The site on the bacterial toxin RelE4 posed a mixed chemical problem. Its helices displayed leucines and a tryptophan among polar and charged side chains, while an adjoining strand offered backbone hydrogen-bonding groups and an arginine. The binder, a nanobody, had to cover the nonpolar surface while accommodating the polar groups around it.

Target sequence: MLIGAFMQNRPVRWLALALEDLHEIAAYLAEKDSDAGKQIAQCVWNAGQSLASMPSRGRAGRVAGTRELVLVDFPYFIAYRVVKSEVQILRVLHTARRYPQ

Starting nanobody: EVQLVESGGGLVQPGGSLRLSCAASGFSLSSAGIIHWVRRAPGKGEELVARILPFIGNTYYADSVKGRFTISADISKNTAYLQMNSLRVEDTAVYYCARSLEGYSGDNDLDYIDHWGQGTLVTVSS

Backbone model:
């Protein structure tokens, strides 16, 4: 009972475009340094997964109804939204990239 | 055409080991896909056993198999593997290789599978 009262986990769904974003980041960085690129992509994946238990970790997003988790060690952010049944990862973008356009 | 072909099933005694292979064609394991091993025991539904994101190497295991099974991928051979150690009678099932193009951390990953292999039978019996 006490553990259940502290945690409310929702599944994290990486929509296809977000998974493609992650793949493109991993592939781009791997061309420069394969170990570093894979490691960064793993950190991004793990950060997104953490939203299952910490859905408010990101800040209010530029797009209404969304949130953004800015990654401290890397120039990427995760755009996501929280719905009743799940956390939906929408995009993984470079912080210098125009968004939503 | 996307295809997944499993092999390596068979009869093994409790405590034994098997290695399943999943040969992929029609796409590269280095792409943005997630590879799953799913099993169906007699009279039961599908159970996610393990999954891997081959392009970054992250894995997940069901509690029932943690510490005994290892999922891996060899990009150069375009093949995923399930190493099954310390097999038990309750591991008897048809094992399927499957792919999804969305990620999902919940117990119902199966809703997002777009391609299934044919399955390979693993029987654990004295």
């Amino acid at each position: 009972m006490l553990i259940g009262a502290f945690m409310q986990n929702r599944p994290v769904r990486w929509l296809a475009l977000a998974l493609e974003d992650l793949h493109e980041i991993a592939a781009y960085l791997a061309e420069k340094d394969s170990d570093a690129g894979k490691q960064i992509a793993q950190c991004v994946w793990n950060a997104g997964q953490s939203l299952a238990s910490m859905p408010s970790r990101g800040r209010a997003g530029r797009v209404a109804g969304t949130r953004e988790l800015v990654l401290v060690d890397f120039p990427y952010f995760i755009a996501y939204r929280v719905v009743k049944s799940e956390v939906q990862i929408l995009r993984v973008l470079h912080t210098a990239r125009r968004y939503p356009q | 055409e996307v295809q997944l072909v499993e092999s390596g099933g068979g009869l093994v005694q409790p405590g034994g080991s098997l290695r399943l292979s999943c040969a992929a064609s029609g796409f590269s394991l280095s792409s943005a896909g997630i590879i799953h091993w799913v099993r169906r025991a007699p009279g039961k539904g599908e159970e996610l056993v393990a999954r891997i994101l081959p392009f970054i190497g992250n894995t997940y295991y069901a509690d029932s198999v943690k510490g005994r099974f290892t999922i891996s991928a060899d990009i150069s051979k375009n093949t995923a593997y399930l190493q099954m150690n310390s097999l038990r009678v309750e591991d008897t099932a048809v094992y399927y290789c499957a792919r999804s193009l969305e990620g999902y951390s919940g117990d119902n990953d199966l809703d997002y599978i777009d391609h299934w292999g044919q399955g390979t039978l693993v029987t654990v019996s004295s």

All structures and outcomes here were computed predictions, with nothing measured in an assay. Residues are numbered sequentially along each chain, not by an antibody scheme.

In the starting model, the binder's CDR1 lay against target Leu19, Glu20 and His23. CDR2 reached from target Leu22 and His23 to the helix bearing Trp45, and CDR3 paired with the target strand from Val12 to Trp14. Each candidate was made from, and compared with, the best design so far, called the working design.

## Candidate 1: Ser105Gly

The prediction for Ser105Gly was probably no real difference in affinity. In CDR3, Ser105 had hydrogen-bonded to the backbone of target Val12 through both its own backbone and its hydroxyl. Glycine held no steady contact, although binder Ala32 gained packing against target Leu19, and binder Tyr104 against target Glu86. The serine's bonds appeared dispensable in this setting, but the edit was not kept.

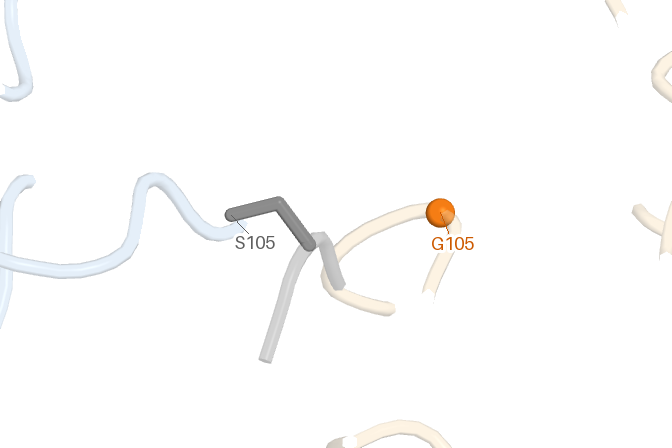
Ser105Gly, with the old binder laid onto the new pose, the old side chain gray and the new residue orange; target residues, blue in close-ups, are too distant to be drawn. Each close-up shows one of several predicted models, with close polar atoms joined by dashes; only those that persist from model to model count as bonds in the text.

## Candidate 2: Ser105Leu

The computed binding call for Ser105Leu was a large loss. Leucine gave up the hydrogen bonds to target Val12 and only grazed Val12 and Gln49. Glycine had lost the same bonds without penalty, so the likelier cause was a bulky side chain fitting poorly beside the target strand. Serine stayed.

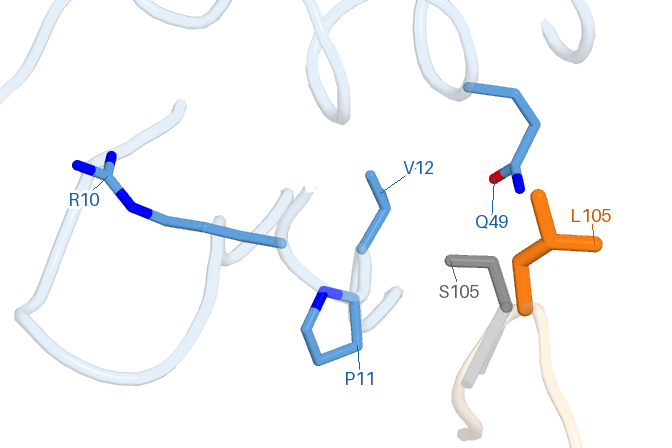
Ser105Leu with target Arg10, Pro11, Val12 and Gln49.

## Candidate 3: Tyr112Gln

Set against the working design, Tyr112Gln was judged equivalent in predicted binding. The CDR3 tyrosine had rested against target Arg13, which glutamine scarcely reached. An aromatic ring can pair favorably with arginine, but this pairing seemed to contribute little. The edit was set aside.

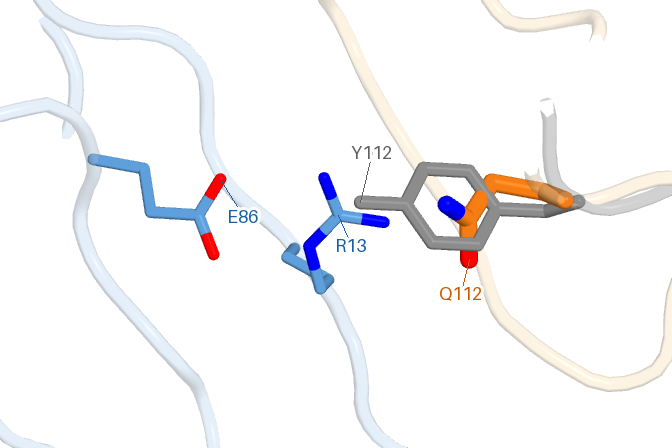
Tyr112Gln with target Arg13 and Glu86.

## Candidate 4: Arg51Tyr + Asn58Gly + Tyr104Ile

With Arg51Tyr + Asn58Gly + Tyr104Ile in place, the target was predicted to be engaged far less well. In CDR2, position 51 remained marginal, while glycine at 58 lost packing against target Gln42 and Trp45 and a hydrogen bond to Asn46. In CDR3, isoleucine at 104 kept contact with target Arg13 but not Pro11. Thinner contact in both loops may explain the result, though no edit could be singled out. None was kept.

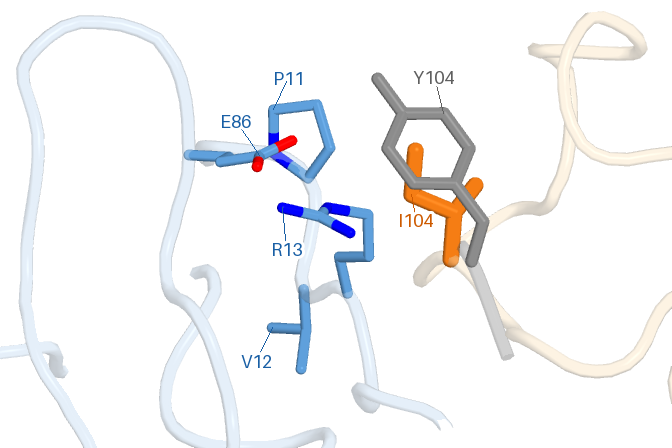
Tyr104Ile with target Pro11, Val12, Arg13 and Glu86.

## Candidate 5: Gly103Tyr

The computed read on Gly103Tyr was a probable gain in affinity. This CDR3 glycine had offered only a backbone hydrogen bond to target Trp14. Tyrosine preserved it, packed against target Trp14 and Trp45, and hydrogen-bonded to Gln49. The ring plausibly helped by covering tryptophan surface on both strand and helix.

Elsewhere, binder Tyr60 and Tyr112 gained hydrogen bonds to target Trp45 and Arg13, respectively, while binder Ile56 and Asn58 lost some packing. This candidate became the working design.

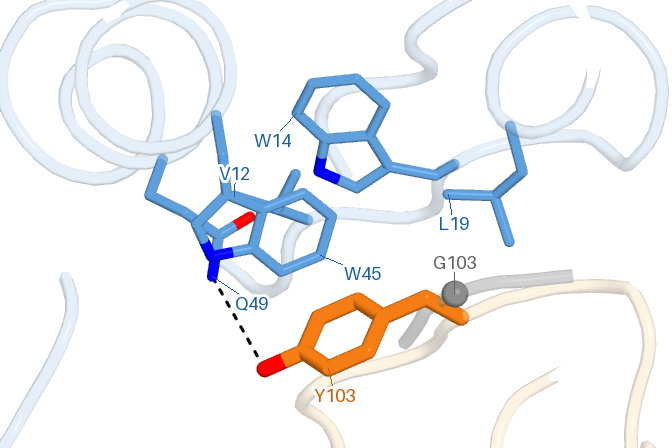
Gly103Tyr with target Val12, Trp14, Leu19, Trp45 and Gln49.

## Candidate 6: Tyr103Arg

For Tyr103Arg, the predicted change in binding was a large loss. The complex could no longer be modelled with confidence, so no contacts could be assigned to arginine. A flexible, charged side chain was presumably a poor substitute for a ring against target Trp14 and Trp45, where it would have to shed water. Tyrosine stayed.

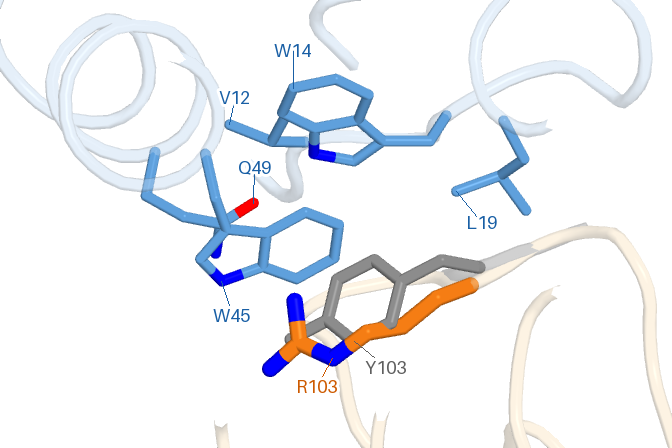
Tyr103Arg with target Val12, Trp14, Leu19, Trp45 and Gln49.

## Candidate 7: Ser105Gly alongside Tyr103

Ser105Gly was compared with the working design that now carried Tyr103, and its predicted binding was judged equivalent. This time glycine retained the backbone pairing with target Val12, losing only the hydroxyl's bond. That supported the inference that small size mattered more here than the hydroxyl. The working design kept serine.

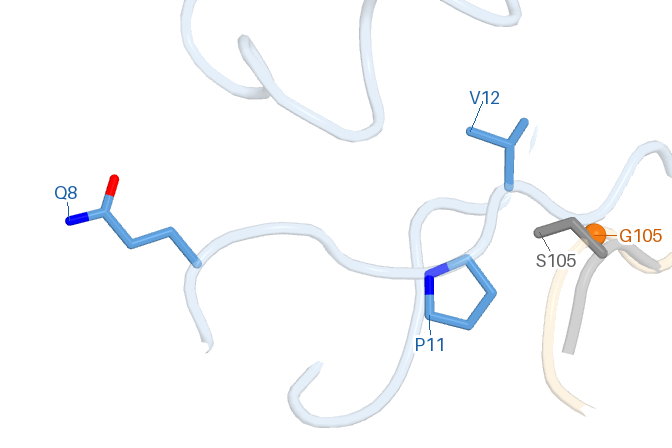
Ser105Gly with target Gln8, Pro11 and Val12.

## Candidate 8: Tyr103His

With Tyr103His in place, modelled engagement of the target was worse. Histidine kept the backbone bond to target Trp14 and contact with both tryptophans, but the bond to target Gln49 disappeared, as did those made by binder Tyr60 and Tyr112. Its smaller, more polar ring may have covered the tryptophans less well, although this candidate could not separate that effect from the lost bonds. The edit was dropped.

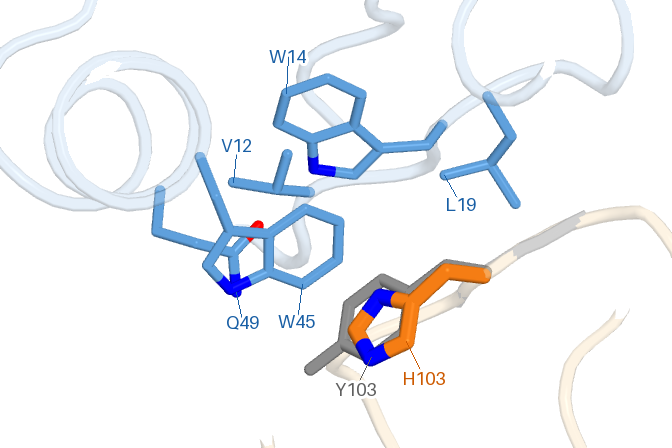
Tyr103His with target Val12, Trp14, Leu19, Trp45 and Gln49.

## Candidate 9: Ala32Pro

The prediction for Ala32Pro pointed to a probable gain in affinity. Both residues sat in CDR1 against target Leu19, Glu20 and His23. Binder Tyr104 gained packing against target Glu86, while binder Ile34 eased away from Leu19. This exchange did not clearly explain the gain; proline's restricted backbone may have favored a loop shape suited to the helix. Pro32 was carried forward.

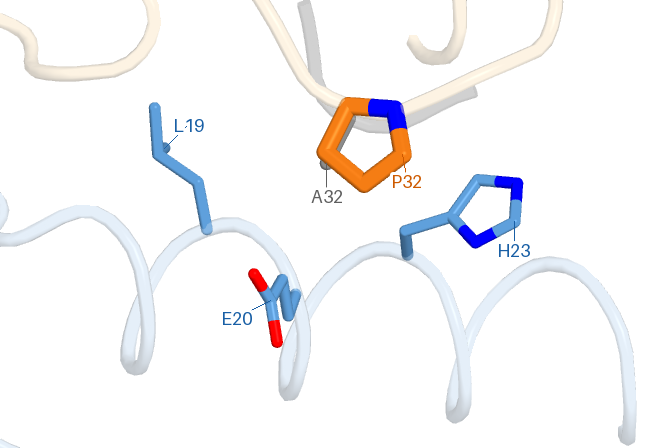
Ala32Pro with target Leu19, Glu20 and His23.

## Candidate 10: Pro32Tyr

The modelled binding call for Pro32Tyr was a loss. Tyrosine met the same target residues as proline, and binder Ile34 regained target Leu19. However, binder Tyr60 lost its contacts with target Trp45, and binder Tyr104 lost Glu86. The larger side chain found no new partner and removed proline's constraint, a possible reason for the decline. Proline stayed.

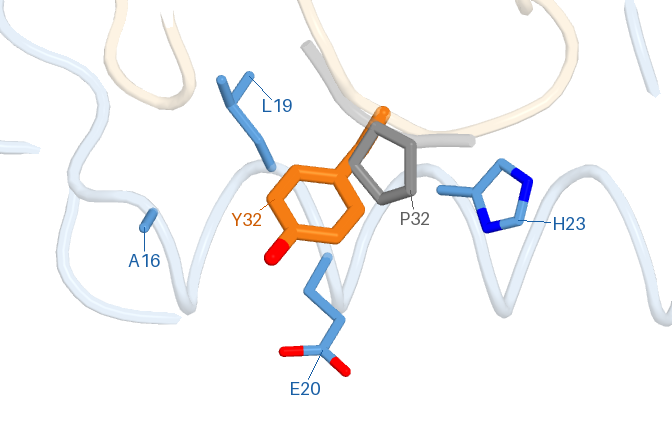
Pro32Tyr with target Ala16, Leu19, Glu20 and His23.

## Candidate 11: Asp107Pro

Weighed against the working design, Asp107Pro came out equivalent in computed binding. The CDR3 aspartate had no consistent target contact, and proline merely brushed target Pro11. A new hydrogen bond from binder Tyr104 to target Glu86 brought no evident benefit. The position looked peripheral, and the edit was not adopted.

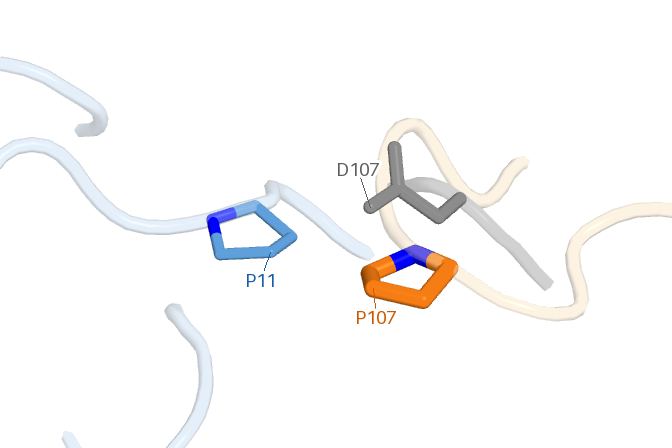
Asp107Pro with target Pro11.

## Candidate 12: Gly33Leu + Ile34Val + Leu53Ile

With Gly33Leu + Ile34Val + Leu53Ile in place, the target was predicted to be engaged better. In CDR1, position 33 still made no steady target contact, and position 34 still only skimmed target Leu19. In CDR2, isoleucine at 53 lay against target Trp45 as leucine had. Binder Tyr60 lost its contacts with Trp45, and binder Tyr103 its bond to target Gln49.

The contacts did not explain the gain. Altered loop shape or packing within the binder was possible, but no single edit could be credited. All three entered the working design.

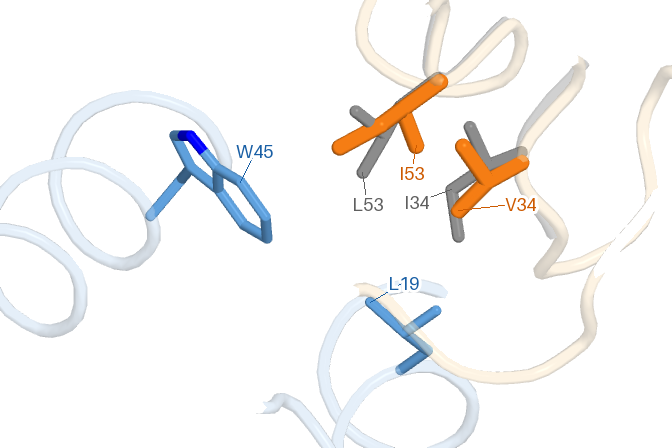
Leu53Ile + Ile34Val with target Leu19 and Trp45.

## Candidate 13: Ser31Leu

The computed read on Ser31Leu was that affinity probably did not change. Serine and leucine alike made only glancing contact with target His23. Extra nonpolar surface at this edge of CDR1 apparently found little to cover, and serine was retained.

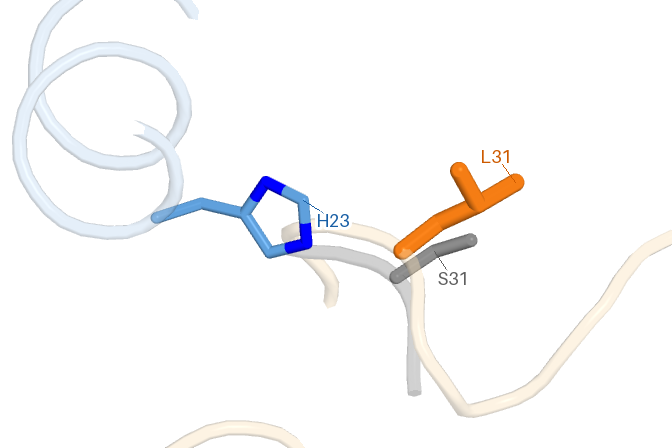
Ser31Leu with target His23.

## Candidate 14: Pro32Ala + Val34Ile + Tyr103Gly

The binding call for Pro32Ala + Val34Ile + Tyr103Gly was a predicted loss. These edits restored three starting residues. Ala32 kept proline's partners, Ile34 packed against target Leu19, and binder Phe55 gained target Leu19 and Ala26. Gly103 kept its backbone bond but lost the packing against target Trp14 and Trp45. The result agreed with the earlier single edits at 32 and 103, without showing each one's share. The reversions were discarded.

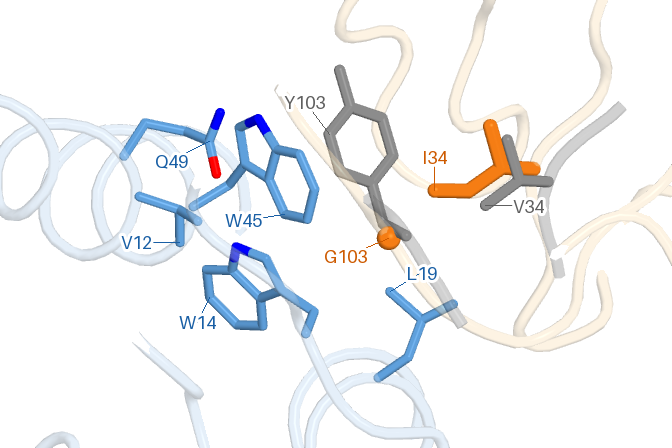
Tyr103Gly + Val34Ile with target Val12, Trp14, Leu19, Trp45 and Gln49.

## Candidate 15: Tyr103Phe

Compared with the working design, Tyr103Phe was judged equivalent in modelled binding. Phenylalanine preserved the backbone bond to target Trp14 and the packing against both tryptophans, while binder Tyr60 regained its contacts with Trp45. The hydroxyl therefore appeared optional. Together with the glycine, histidine and arginine results, this suggested that a largely nonpolar aromatic ring was the useful feature. Tyrosine remained.

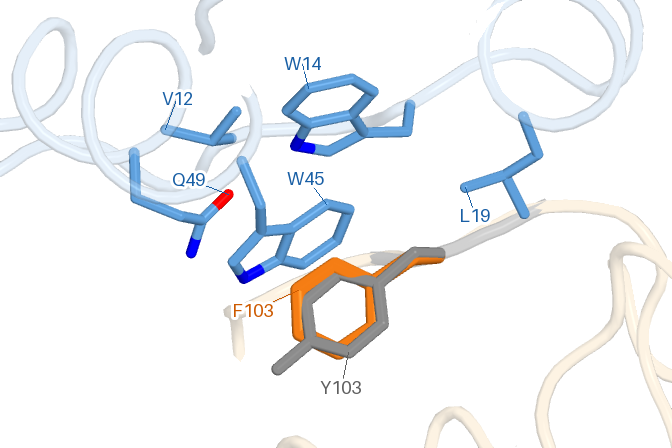
Tyr103Phe with target Val12, Trp14, Leu19, Trp45 and Gln49.

## Candidate 16: Leu101Val

With Leu101Val in place, the target was predicted to be engaged about as well as before. The CDR3 leucine had lightly touched target Ala16 and Leu19, whereas valine settled against Ala16. Closer contact with so small a side chain apparently added little, and the edit was not kept.

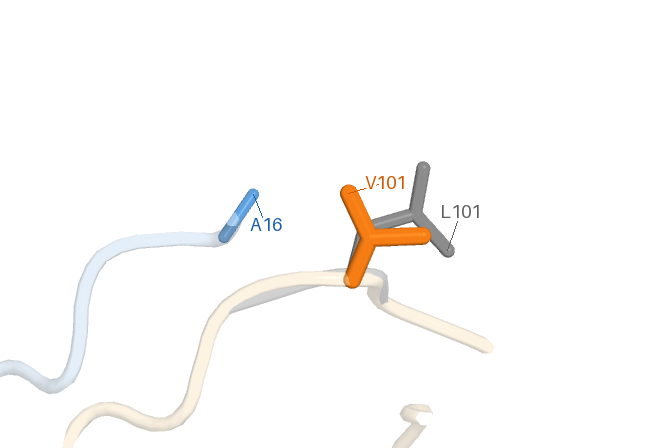
Leu101Val with target Ala16.

## Candidate 17: Ser105Phe

The prediction for Ser105Phe was probably a large loss in affinity. Phenylalanine lost the hydrogen bonds to target Val12 and made only slight contact with Pro11 and Val12. New packing of binder Ile56 against target Ala41 did not compensate. As with leucine, bulk seemed incompatible with a close approach to the strand, so serine stayed.

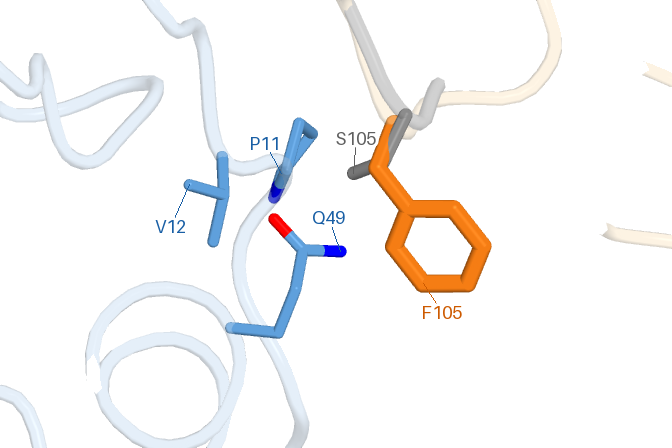
Ser105Phe with target Pro11, Val12 and Gln49.

## Candidate 18: Ser31Thr + Ile56Arg + Leu101Tyr

The computed binding call for Ser31Thr + Ile56Arg + Leu101Tyr was a large loss, and no reliable bound arrangement emerged. Binder Ser31 and Leu101 had been marginal contacts, whereas Ile56 had packed against target Trp45 and bonded through its backbone to Gln42. Placing a charge there was a plausible cause, but the other edits, including the larger ring at 101, could not be excluded. None was adopted.

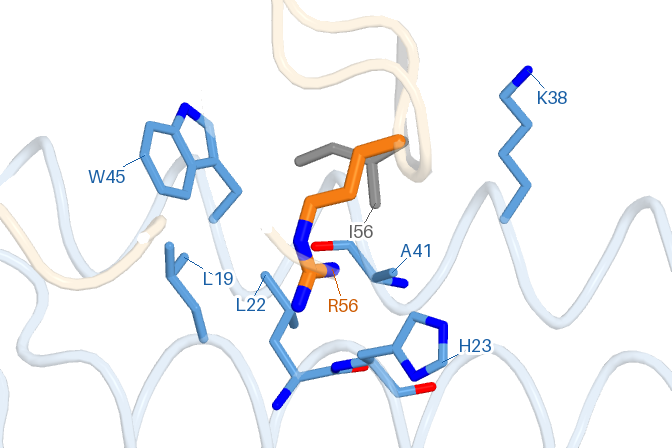
Ile56Arg, with the variant laid onto the earlier design's pose, beside target Leu19, Leu22, His23, Lys38, Ala41 and Trp45.

## Candidate 19: Phe55Asn + Ser105Arg + Tyr112Arg

Against the working design, Phe55Asn + Ser105Arg + Tyr112Arg was judged far worse in predicted binding. The binder could not be placed with confidence. The edits removed the CDR2 ring that had covered target Leu22 and His23, put bulk at 105 beside target Val12, and introduced positive charge near target Arg13. Any of these could have contributed, and the candidate was dropped.

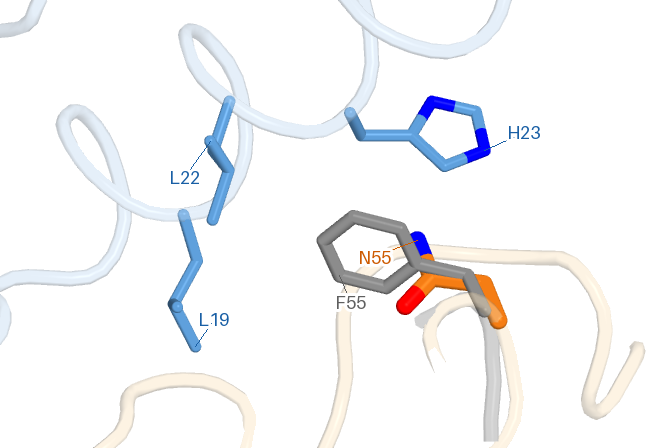
Phe55Asn, with the variant laid onto the earlier design's pose, beside target Leu19, Leu22 and His23.

## The final design

The best design overall was candidate 12, carrying Ala32Pro + Gly33Leu + Ile34Val + Leu53Ile + Gly103Tyr. Its predicted binding was far better than that of the starting nanobody, and its interface was modelled with confidence.

Final sequence: EVQLVESGGGLVQPGGSLRLSCAASGFSLSSPLVIHWVRRAPGKGEELVARIIPFIGNTYYADSVKGRFTISADISKNTAYLQMNSLRVEDTAVYYCARSLEYYSGDNDLDYIDHWGQGTLVTVSS

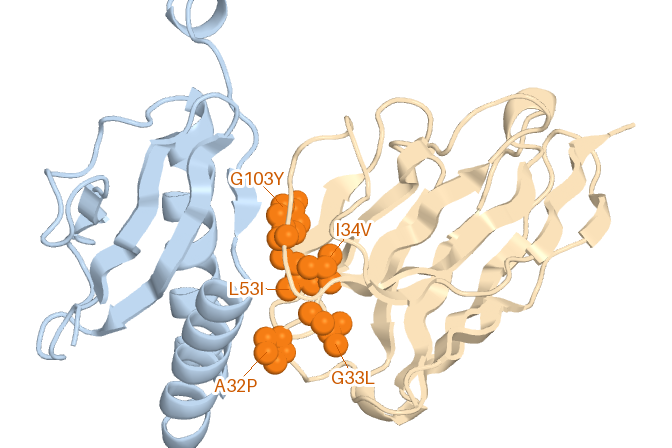
The whole final complex, with the target pale blue, the binder pale orange and side chains that differ from the start as orange spheres.

## What the target asked of a binder

Along the target strand, the predictions favored a CDR3 that paired its backbone with Val12 and Trp14. Binder position 103 did best with tyrosine or phenylalanine against target Trp14 and Trp45, and position 105 with a small residue, serine or glycine. Binder Glu102 formed a salt bridge with target Arg13 and binder Tyr104 covered Pro11 and Arg13, though neither was tested alone.

On the helices, the predictions favored proline at binder position 32, against target Leu19, Glu20 and His23, and favored binder Leu33, Val34 and Ile53 as a set. Nonpolar CDR2 side chains completed the interface, with Ile53 and Ile56 on target Trp45 and Phe55 on target Leu22 and His23. The backbones of binder Ser30 and Ile56 bonded to target His23 and Gln42, respectively.

The predictions argued against bulk at binder position 105, against glycine, histidine or arginine at 103, and against trading Pro32 for tyrosine. Polar or charged residues at 55 and 56 and removal of the Asn58 side chain also looked risky, although that evidence came only from combined edits.